# Side-chain edits in a nanobody against a bacterial DUF2171 domain-containing protein

Target, a DUF2171 domain-containing protein: MFDPSHVEIGDQTYLEEGGDPFGAVRGVRGEALVVWIQNAGDFEVPFGAVRSAHDHKVVLDPDRIDDALRDAIAHAEDALLSPREEIE

Starting nanobody (numbered sequentially along the chain, as is the target): QVQLQQSGGGLVQAGGSLRLSCAASGRGSIIFQTGWFRQAPGKEREFVGGIDLFLDTITYADSVRGRFTISRDDAKATVYLQMNSLKPEDTAVYYCATSRKWSGDLGDPKYPIWGQGTQVTVSS

Modelled complex:
């Protein structure tokens, strides 16, 4: 079972160990983490969607997150890449 | 890797205004905070102001409070420094800097990523 006491504000969130971060933990609300996602704002992430949390990193299970969160994660870098997002 | 491109700057008379821009680009990174710093000849680099994109807060150095305003355009990944009521002592090379890690200390000059700098010269 995930233990939220191991998570601190500012810990970065990932979809895989060693990958790129997409957001950061703002806190805990009930049985969920509140995660800030770049360009999308705050999302609640159920504790059951956390694969691991250590070394100031929180890795989520991509199969246990809802579609709204998945979409926000997919577009977290859009402003950094905007001129090249769509090319015909 | 994130890169910062600065623009703006130049020569202006005292009492005038300038707007500096700091545009970020790159892949695989979160931008948590952007700080503005300046360095005049013979002086150490000093904090001007910064924006914490994670907490959505803005902080200014006392010497510029009320005259400078920081703003952001998230669609362009750009942070601006609007400088009003400029004084000759504002003359310096201005730098923006950003961090991929949240530190909670906008004024700490140990940012890992820096813009190229732009000269601001305020004549009497």
């Amino acid at each position: 079972m995930f233990d939220p006491s191991h998570v601190e504000i500012g810990d970065q969130t990932y979809l895989e160990e060693g990958g790129d971060p997409f957001g950061a933990v703002r806190g805990v609300r009930g049985e969920a983490l509140v995660v800030w996602i770049q360009n999308a704002g705050d999302f609640e992430v159920p504790f059951g969607a956390v694969r691991s949390a250590h070394d100031h990193k929180v890795v989520l299970d991509p199969d246990r997150i809802d579609d709204a969160l998945r979409d926000a994660i997919a577009h977290a870098e859009d402003a950094l890449l905007s001129p090249r997002e769509e090319i015909e | 890797q994130v890169q910062l491109q600065q623009s703006g700057g130049g020569l202006v008379q005292a009492g005038g205004s300038l707007r500096l821009s700091c545009a970020a680009s790159g892949r695989g990174s979160i931008i948590f905070q952007t700080g503005w710093f300046r360095q005049a000849p013979g002086k150490e680099r000093e904090f001007v102001g910064g924006i914490d994109l994670f907490l959505d807060t803005i902080t200014y150095a006392d010497s510029v409070r009320g005259r400078f305003t920081i703003s952001r355009d998230d669609a362009k990944a750009t942070v601006y420094l609007q400088m009003n009521s400029l004084k000759p002592e504002d003359t310096a090379v201005y730098y923006c800097a950003t961090s991929r890690k949240w530190s909670g200390d906008l004024g700490d000059p140990k940012y890992p990523i820096w813009g190229q700098g732009t000269q601001v010269t305020v004549s009497s």

All structures and binding effects described here are computed predictions, not measurements.

Variant 1. G26A+I31N+W102R changes two CDR1 residues and one in CDR3. Gly26 grazes the target's Glu77, Leu80 and Leu81, Ile31 rests on its Leu80 and makes a backbone hydrogen bond to its Gln38, and Trp102 covers its Ile9 and Gly10. The modelled interface deteriorates, and no reliable pose emerges. Placing polar side chains against two nonpolar patches may be costly, though the three edits cannot be separated.

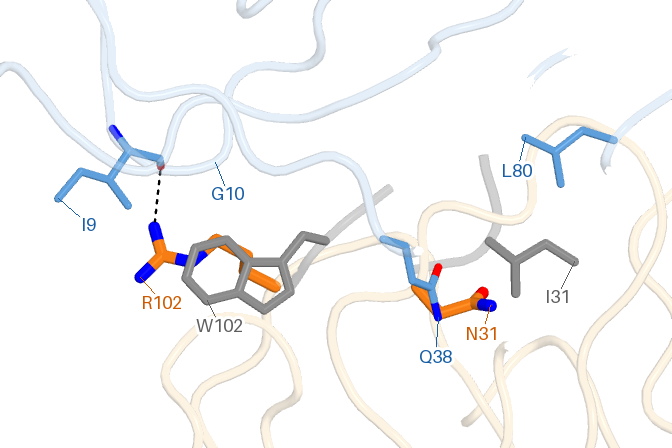
W102R and I31N near the target's Ile9, Gly10, Gln38 and Leu80, with old side chains in gray, new ones in orange and target residues in blue. Throughout, dashed lines are the polar contacts of just the one model drawn; some don't hold up in repeat predictions, and the text doesn't count them.

Variant 2. L55K replaces a CDR2 leucine that only brushes the target's Arg26. The edit is predicted to weaken binding, and the nanobody's placement becomes uncertain. A plausible cause is repulsion between the new lysine and that arginine, both positively charged.

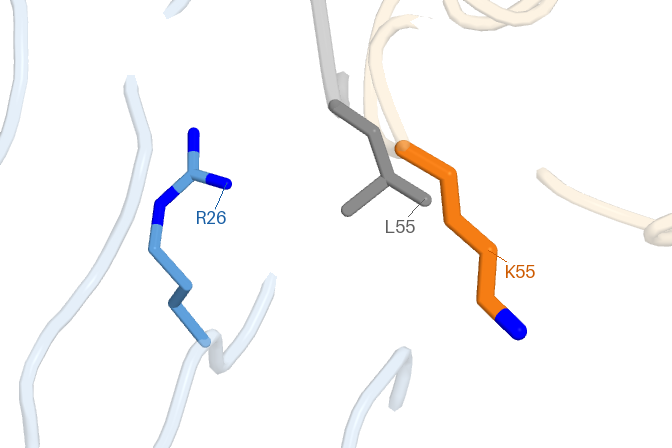
L55K beside the target's Arg26.

Variant 3. G26D puts an acid in place of the CDR1 glycine lying lightly against the target's Glu77, Leu80 and Leu81. This is predicted to be strongly deleterious, leaving no dependable pose. A carboxylate probably suits neither the like charge of the glutamate nor the nonpolar leucines.

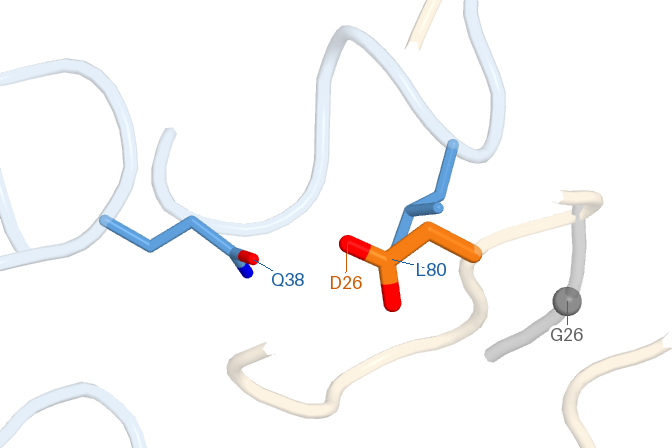
G26D, laid onto the earlier design's pose, with the target's Gln38 and Leu80.

Variant 4. D52N+L53F+R100T alters CDR2 and CDR3. Asp52 has no steady partner, Leu53 just reaches the target's Trp36, and Arg100 makes a backbone hydrogen bond to the target's Gln12. The modelled interface improves, and all three edits are carried forward. Phe53 now lies against Trp36, while Asn52 remains out of contact, Thr100 only skims Gln12, and the nanobody's Phe54 loses the target's Gly10. Aromatic packing on the tryptophan is an appealing explanation, but no variant isolates it.

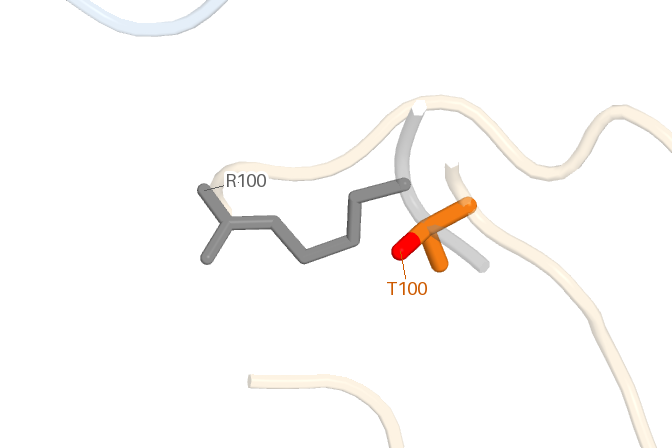
R100T, with no target residue close enough to be drawn.

Variant 5. S29V+I31T+F32L falls entirely in CDR1. Ser29 and Ile31 each make a backbone hydrogen bond to the target's Gln38, and Phe32 sits against its Gln12, Ala24 and Trp36. Relative to the best design so far, the set is expected to hurt badly. No trustworthy pose is found. Leucine may fill the aromatic ring's site poorly, or the other edits may disturb the loop along Gln38.

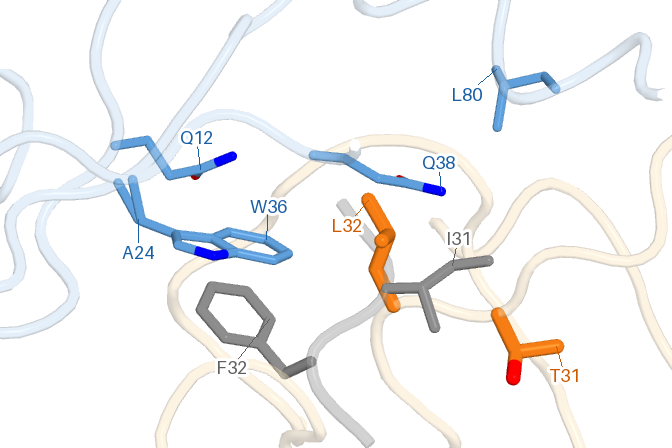
F32L and I31T with the target's Gln12, Ala24, Trp36, Gln38 and Leu80.

Variant 6. G26S+S29G+I30L also reworks CDR1. Gly26 now shares a backbone-to-backbone hydrogen bond with the target's Leu80, Ser29 bonds to its Gln38, and Ile30 nestles among its Pro21, Phe22, Gly23, Trp36 and Gln38. The combination is predicted to be neutral and is not kept. Ser26 and Gly29 lack the old bonds, and Leu30 trades Trp36 for Gln12. Elsewhere the nanobody's Asp74 meets the target's Asn39, while Gly28, Phe32 and Phe53 lose the target's Glu77, Gln12 and Trp36, respectively. Leucine may preserve enough nonpolar packing for the rearranged loop to break even.

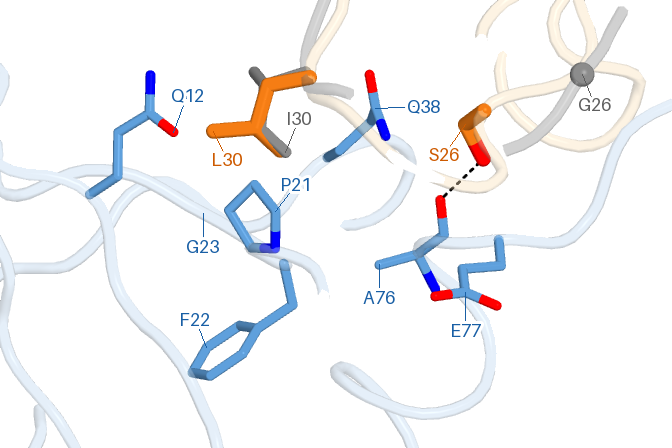
I30L and G26S with target residues including Gln12, Pro21, Phe22, Gln38 and Glu77.

Variant 7. G28S adds a side chain to a CDR1 glycine whose backbone hydrogen-bonds to the target's Glu77. The edit is predicted to impair binding. The pose shifts, and Ser28 makes only glancing contact with the target's Pro21 and Glu77. The backbone bonds from Gly26 to the target's Leu80 and from Ser29 to its Gln38 disappear, as does the contact of framework Ala77 with its Ala79. The loop probably depends on glycine's small size or conformational freedom here.

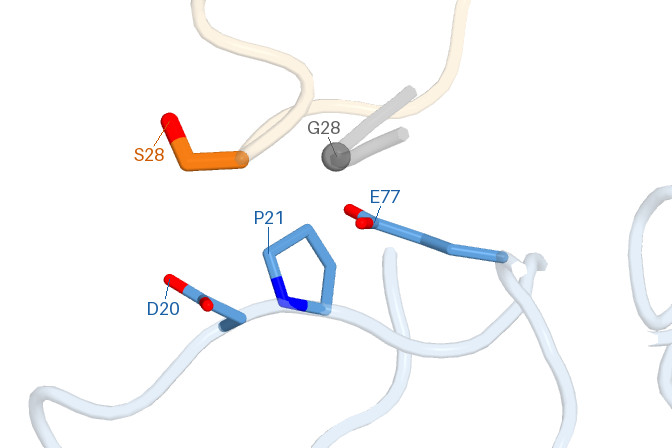
G28S near the target's Asp20, Pro21 and Glu77.

Variant 8. F32S+F53L+W102F changes an aromatic residue in each CDR. Phe32 contacts the target's Gln12, Ala24 and Trp36, Phe53 also leans on Trp36, and Trp102 covers the target's Ile9 and Gly10. The modelled interface deteriorates sharply, with no settled pose. Stripping two rings from around Trp36 is a likely contributor, particularly the drastic change to serine, although none of these edits is tested alone.

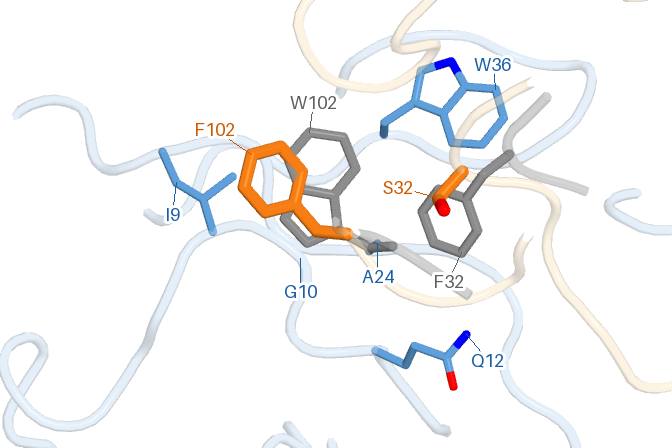
W102F and F32S with the target's Ile9, Gly10, Gln12, Ala24 and Trp36.

Variant 9. G26D+R27S+F54N spans CDR1 and CDR2. Gly26 bonds to the backbone of the target's Leu80, and Arg27 lies along its Leu81. Phe54 touches the target's Ile9, Ala24, Val25, Arg26 and Trp36, with a backbone hydrogen bond to Arg26. The variant is predicted to weaken binding greatly, and its position on the target is unresolved. G26D was very damaging by itself in variant 3, so this says little about the other two edits.

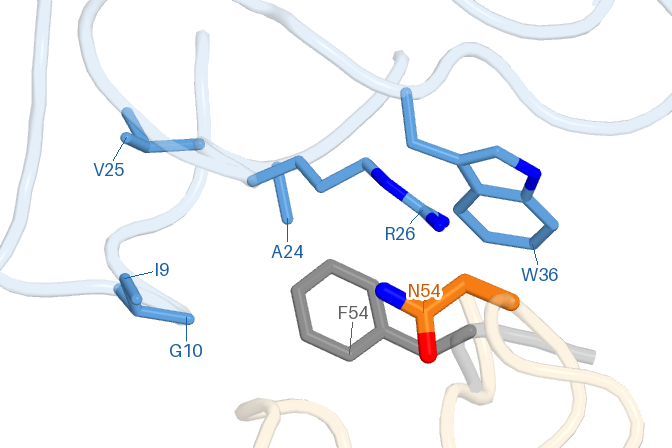
F54N with the target's Ile9, Gly10, Ala24, Val25, Arg26 and Trp36.

Variant 10. G26W+F54S+W102H edits all three loops: Gly26 at the target's Leu80, Phe54 at the patch around its Ala24 and Trp36, and Trp102 at its Ile9 and Gly10. Together the edits are expected to hurt severely. The model offers no convincing pose. Serine and histidine provide less nonpolar surface than the residues they replace, and tryptophan may crowd the glycine's site.

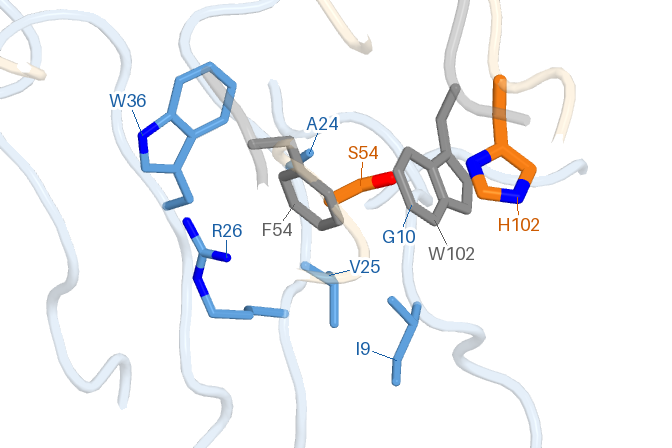
F54S and W102H with target residues including Ile9, Gly10, Ala24 and Trp36.

Variant 11. F53Y+F54Y+T100A adds a hydroxyl to both CDR2 rings and trims a CDR3 side chain. Both phenylalanines contact the target's Trp36, Phe54 also reaches its Ile9 and Ala24 to Arg26, and Thr100 skims its Gln12. The result is predicted to be highly deleterious, and no pose can be trusted. The hydroxyls may lack room or hydrogen-bonding partners, though a role for T100A cannot be excluded.

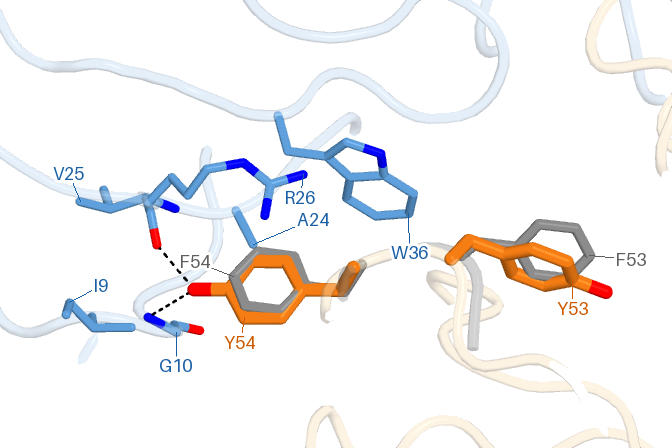
F54Y and F53Y with target residues including Ile9, Ala24, Arg26 and Trp36.

Variant 12. L106Y replaces a CDR3 leucine that has no lasting contact with the target. The edit is predicted to strengthen binding and joins the best design so far. Tyr106 makes no steady contact either, so its contacts do not explain the gain. An indirect effect on the shape of CDR3 is possible.

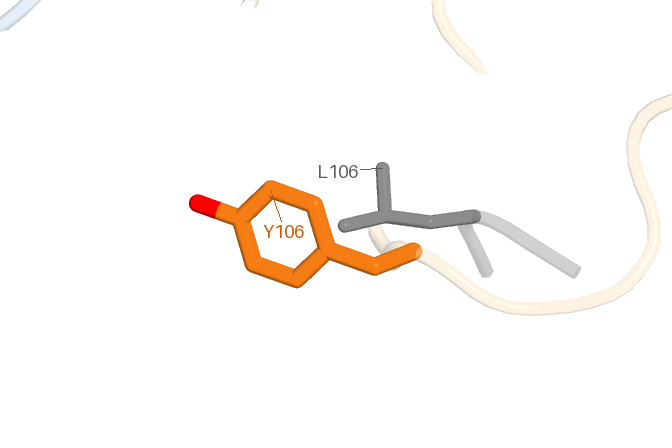
L106Y, with no target residue near enough to be shown.

Variant 13. R27K+F53P+F54S changes Arg27, which lies on the target's Leu81, and the two CDR2 phenylalanines against its Trp36. Phe54 also touches the target's Ile9, Ala24 and Val25 and bonds to its Arg26. The set is predicted to impair binding heavily and yields no reliable pose. Losing both rings probably strips away much of the nonpolar packing, and proline may also distort the loop.

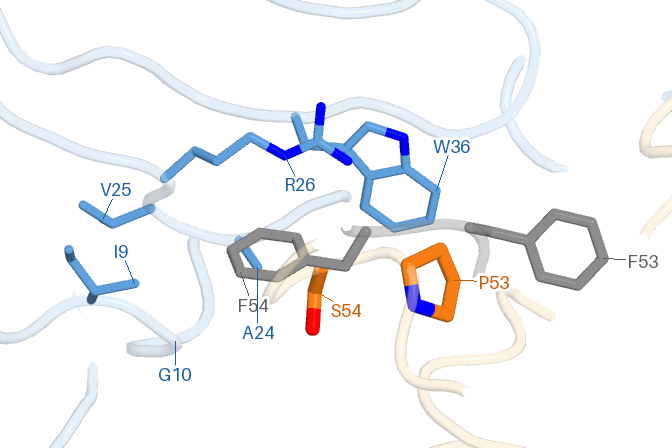
F54S and F53P with target residues including Ile9, Ala24, Val25 and Trp36.

Variant 14. I31Q makes a CDR1 side chain polar at a position with a backbone hydrogen bond to the target's Gln38. The edit is expected to hurt. Gln31 keeps that bond, and the nanobody even gains contacts: Arg27 forms a salt bridge with the target's Asp20, Ile30 reaches its Gln12, and Phe54 lies against its Arg26. However, Gly28 loses its bond to the target's Glu77. Isoleucine may hold the loop in a better shape, which the added contacts do not make up for.

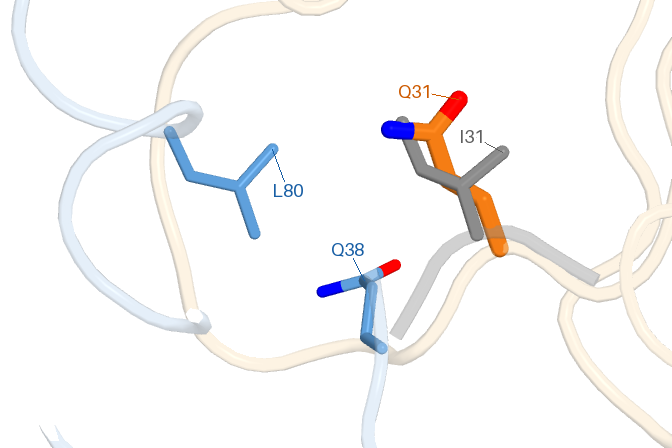
I31Q with the target's Gln38 and Leu80.

Variant 15. G26W+R27N+F53L replaces Gly26, bonded to the backbone of the target's Leu80, Arg27, on its Leu81, and Phe53, on its Trp36. The modelled interface deteriorates markedly. Trp26 rests against Leu80 without the backbone bond, Asn27 has no steady contact, and Leu53 only grazes Trp36. Phe54 regains the target's Gly10, but Gly28, Ala77 and Thr100 lose their interactions with the target's Glu77, Ala79 and Gln12, respectively. The added bulk seems a poor exchange for a closely seated CDR1, though the edits' shares are unknown.

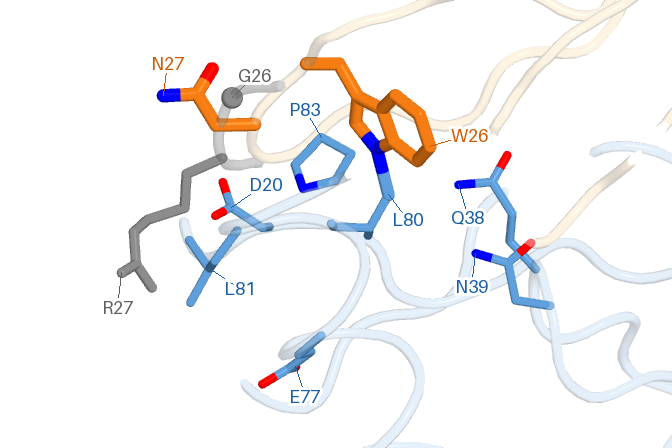
G26W and R27N with target residues including Asp20, Glu77, Leu80 and Leu81.

Variant 16. S29F enlarges a CDR1 serine that by now only brushes the target's Pro21, Gln38, Glu77 and Leu80. Predicted binding is essentially unchanged, and the edit is not retained. Phe29 makes a backbone hydrogen bond to Gln38, while Arg27 comes away from the target's Leu81. The ring finds no packing partner, which suggests that this side chain contributes little directly.

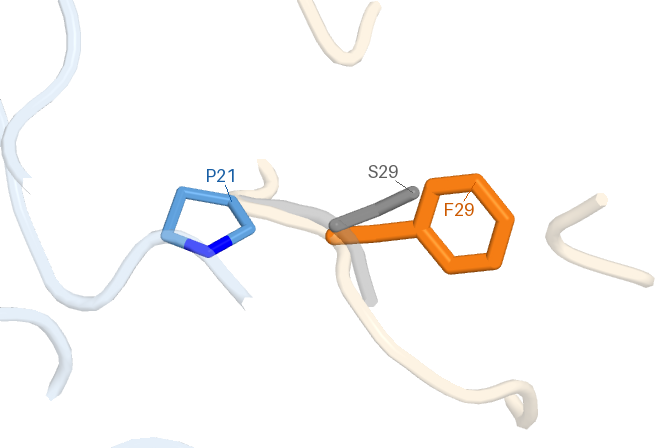
S29F near the target's Pro21.

Variant 17. G28N+S29W+W102M alters Gly28, bonded to the target's Glu77, the lightly engaged Ser29, and Trp102, which now rests on the target's Gly10. The edits are predicted to weaken binding substantially, leaving the pose undetermined. Since even serine at position 28 was unfavorable, asparagine is a reasonable suspect, but the other edits may contribute.

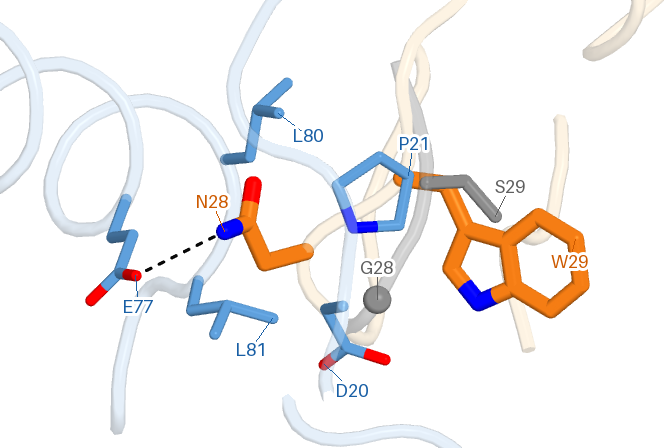
G28N and S29W with the target's Asp20, Pro21, Glu77, Leu80 and Leu81.

Variant 18. F54M+W102F+K110N changes CDR2 and CDR3. Phe54 contacts the target's Ile9, Ala24, Val25 and Trp36 and makes a backbone hydrogen bond to its Arg26, Trp102 rests on its Gly10, and Lys110 has no steady partner. The combination is predicted to be beneficial, and all three edits are kept. Met54 retains only the Arg26 bond and the Trp36 contact, Phe102 covers both Ile9 and Gly10, and Asn110 stays out of contact. The two nonpolar replacements may fit together better, but no single edit can be credited. W102F also appeared in variant 8, which suggests that the loss there owed more to its companions.

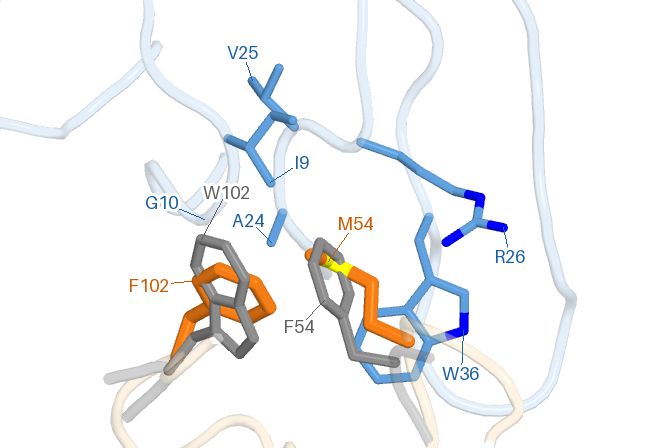
F54M and W102F with target residues including Ile9, Gly10, Arg26 and Trp36.

Variant 18 is the best design overall, carrying D52N+L53F+F54M+R100T+W102F+L106Y+K110N. It is predicted to bind far better than the starting nanobody, with moderate confidence in the modelled interface.

Final nanobody: QVQLQQSGGGLVQAGGSLRLSCAASGRGSIIFQTGWFRQAPGKEREFVGGINFMLDTITYADSVRGRFTISRDDAKATVYLQMNSLKPEDTAVYYCATSTKFSGDYGDPNYPIWGQGTQVTVSS

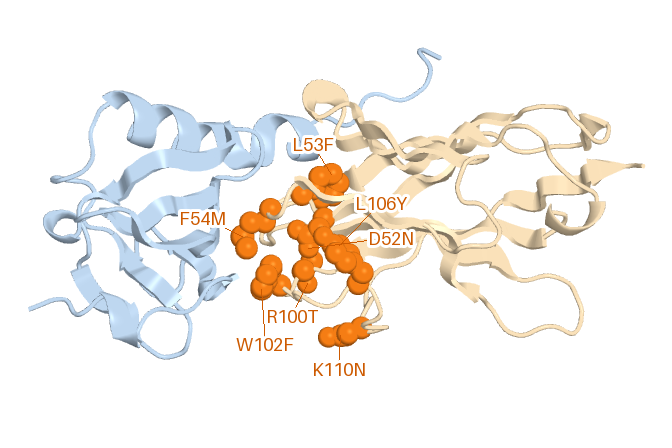
The final complex, with the target in pale blue, the nanobody in pale orange and side chains that differ from the start as orange spheres.

The predictions favor a nonpolar cluster around the target's Trp36, supplied by the nanobody's Ile30, Phe32, Phe53 and Met54. Ile30 also covers the target's Pro21 to Gly23, and Phe32 its Gln12 and Ala24. Position 54 appears to want a sizeable hydrophobic side chain, not necessarily aromatic, while Phe102 suits the target's Ile9 and Gly10. Tyr106 is favored despite lacking steady contact.

They also favor keeping CDR1 close to its starting form, with Arg27 on the target's Leu81, Ile31 on its Leu80, and framework Ala77 nearby on its Ala79. Backbone hydrogen bonds run from Gly26, Gly28, Ile31, Met54 and Thr100 to the target's Leu80, Glu77, Gln38, Arg26 and Gln12, respectively. Position 29 is more permissive, accepting phenylalanine without predicted gain.

The clearest things to avoid, each unfavorable alone in the predictions, are aspartate at 26, serine at 28, glutamine at 31 and lysine at 55. Tryptophan at 26, smaller side chains at 32 and polar ones at 54 also look unfavorable, though that evidence comes only from combined edits.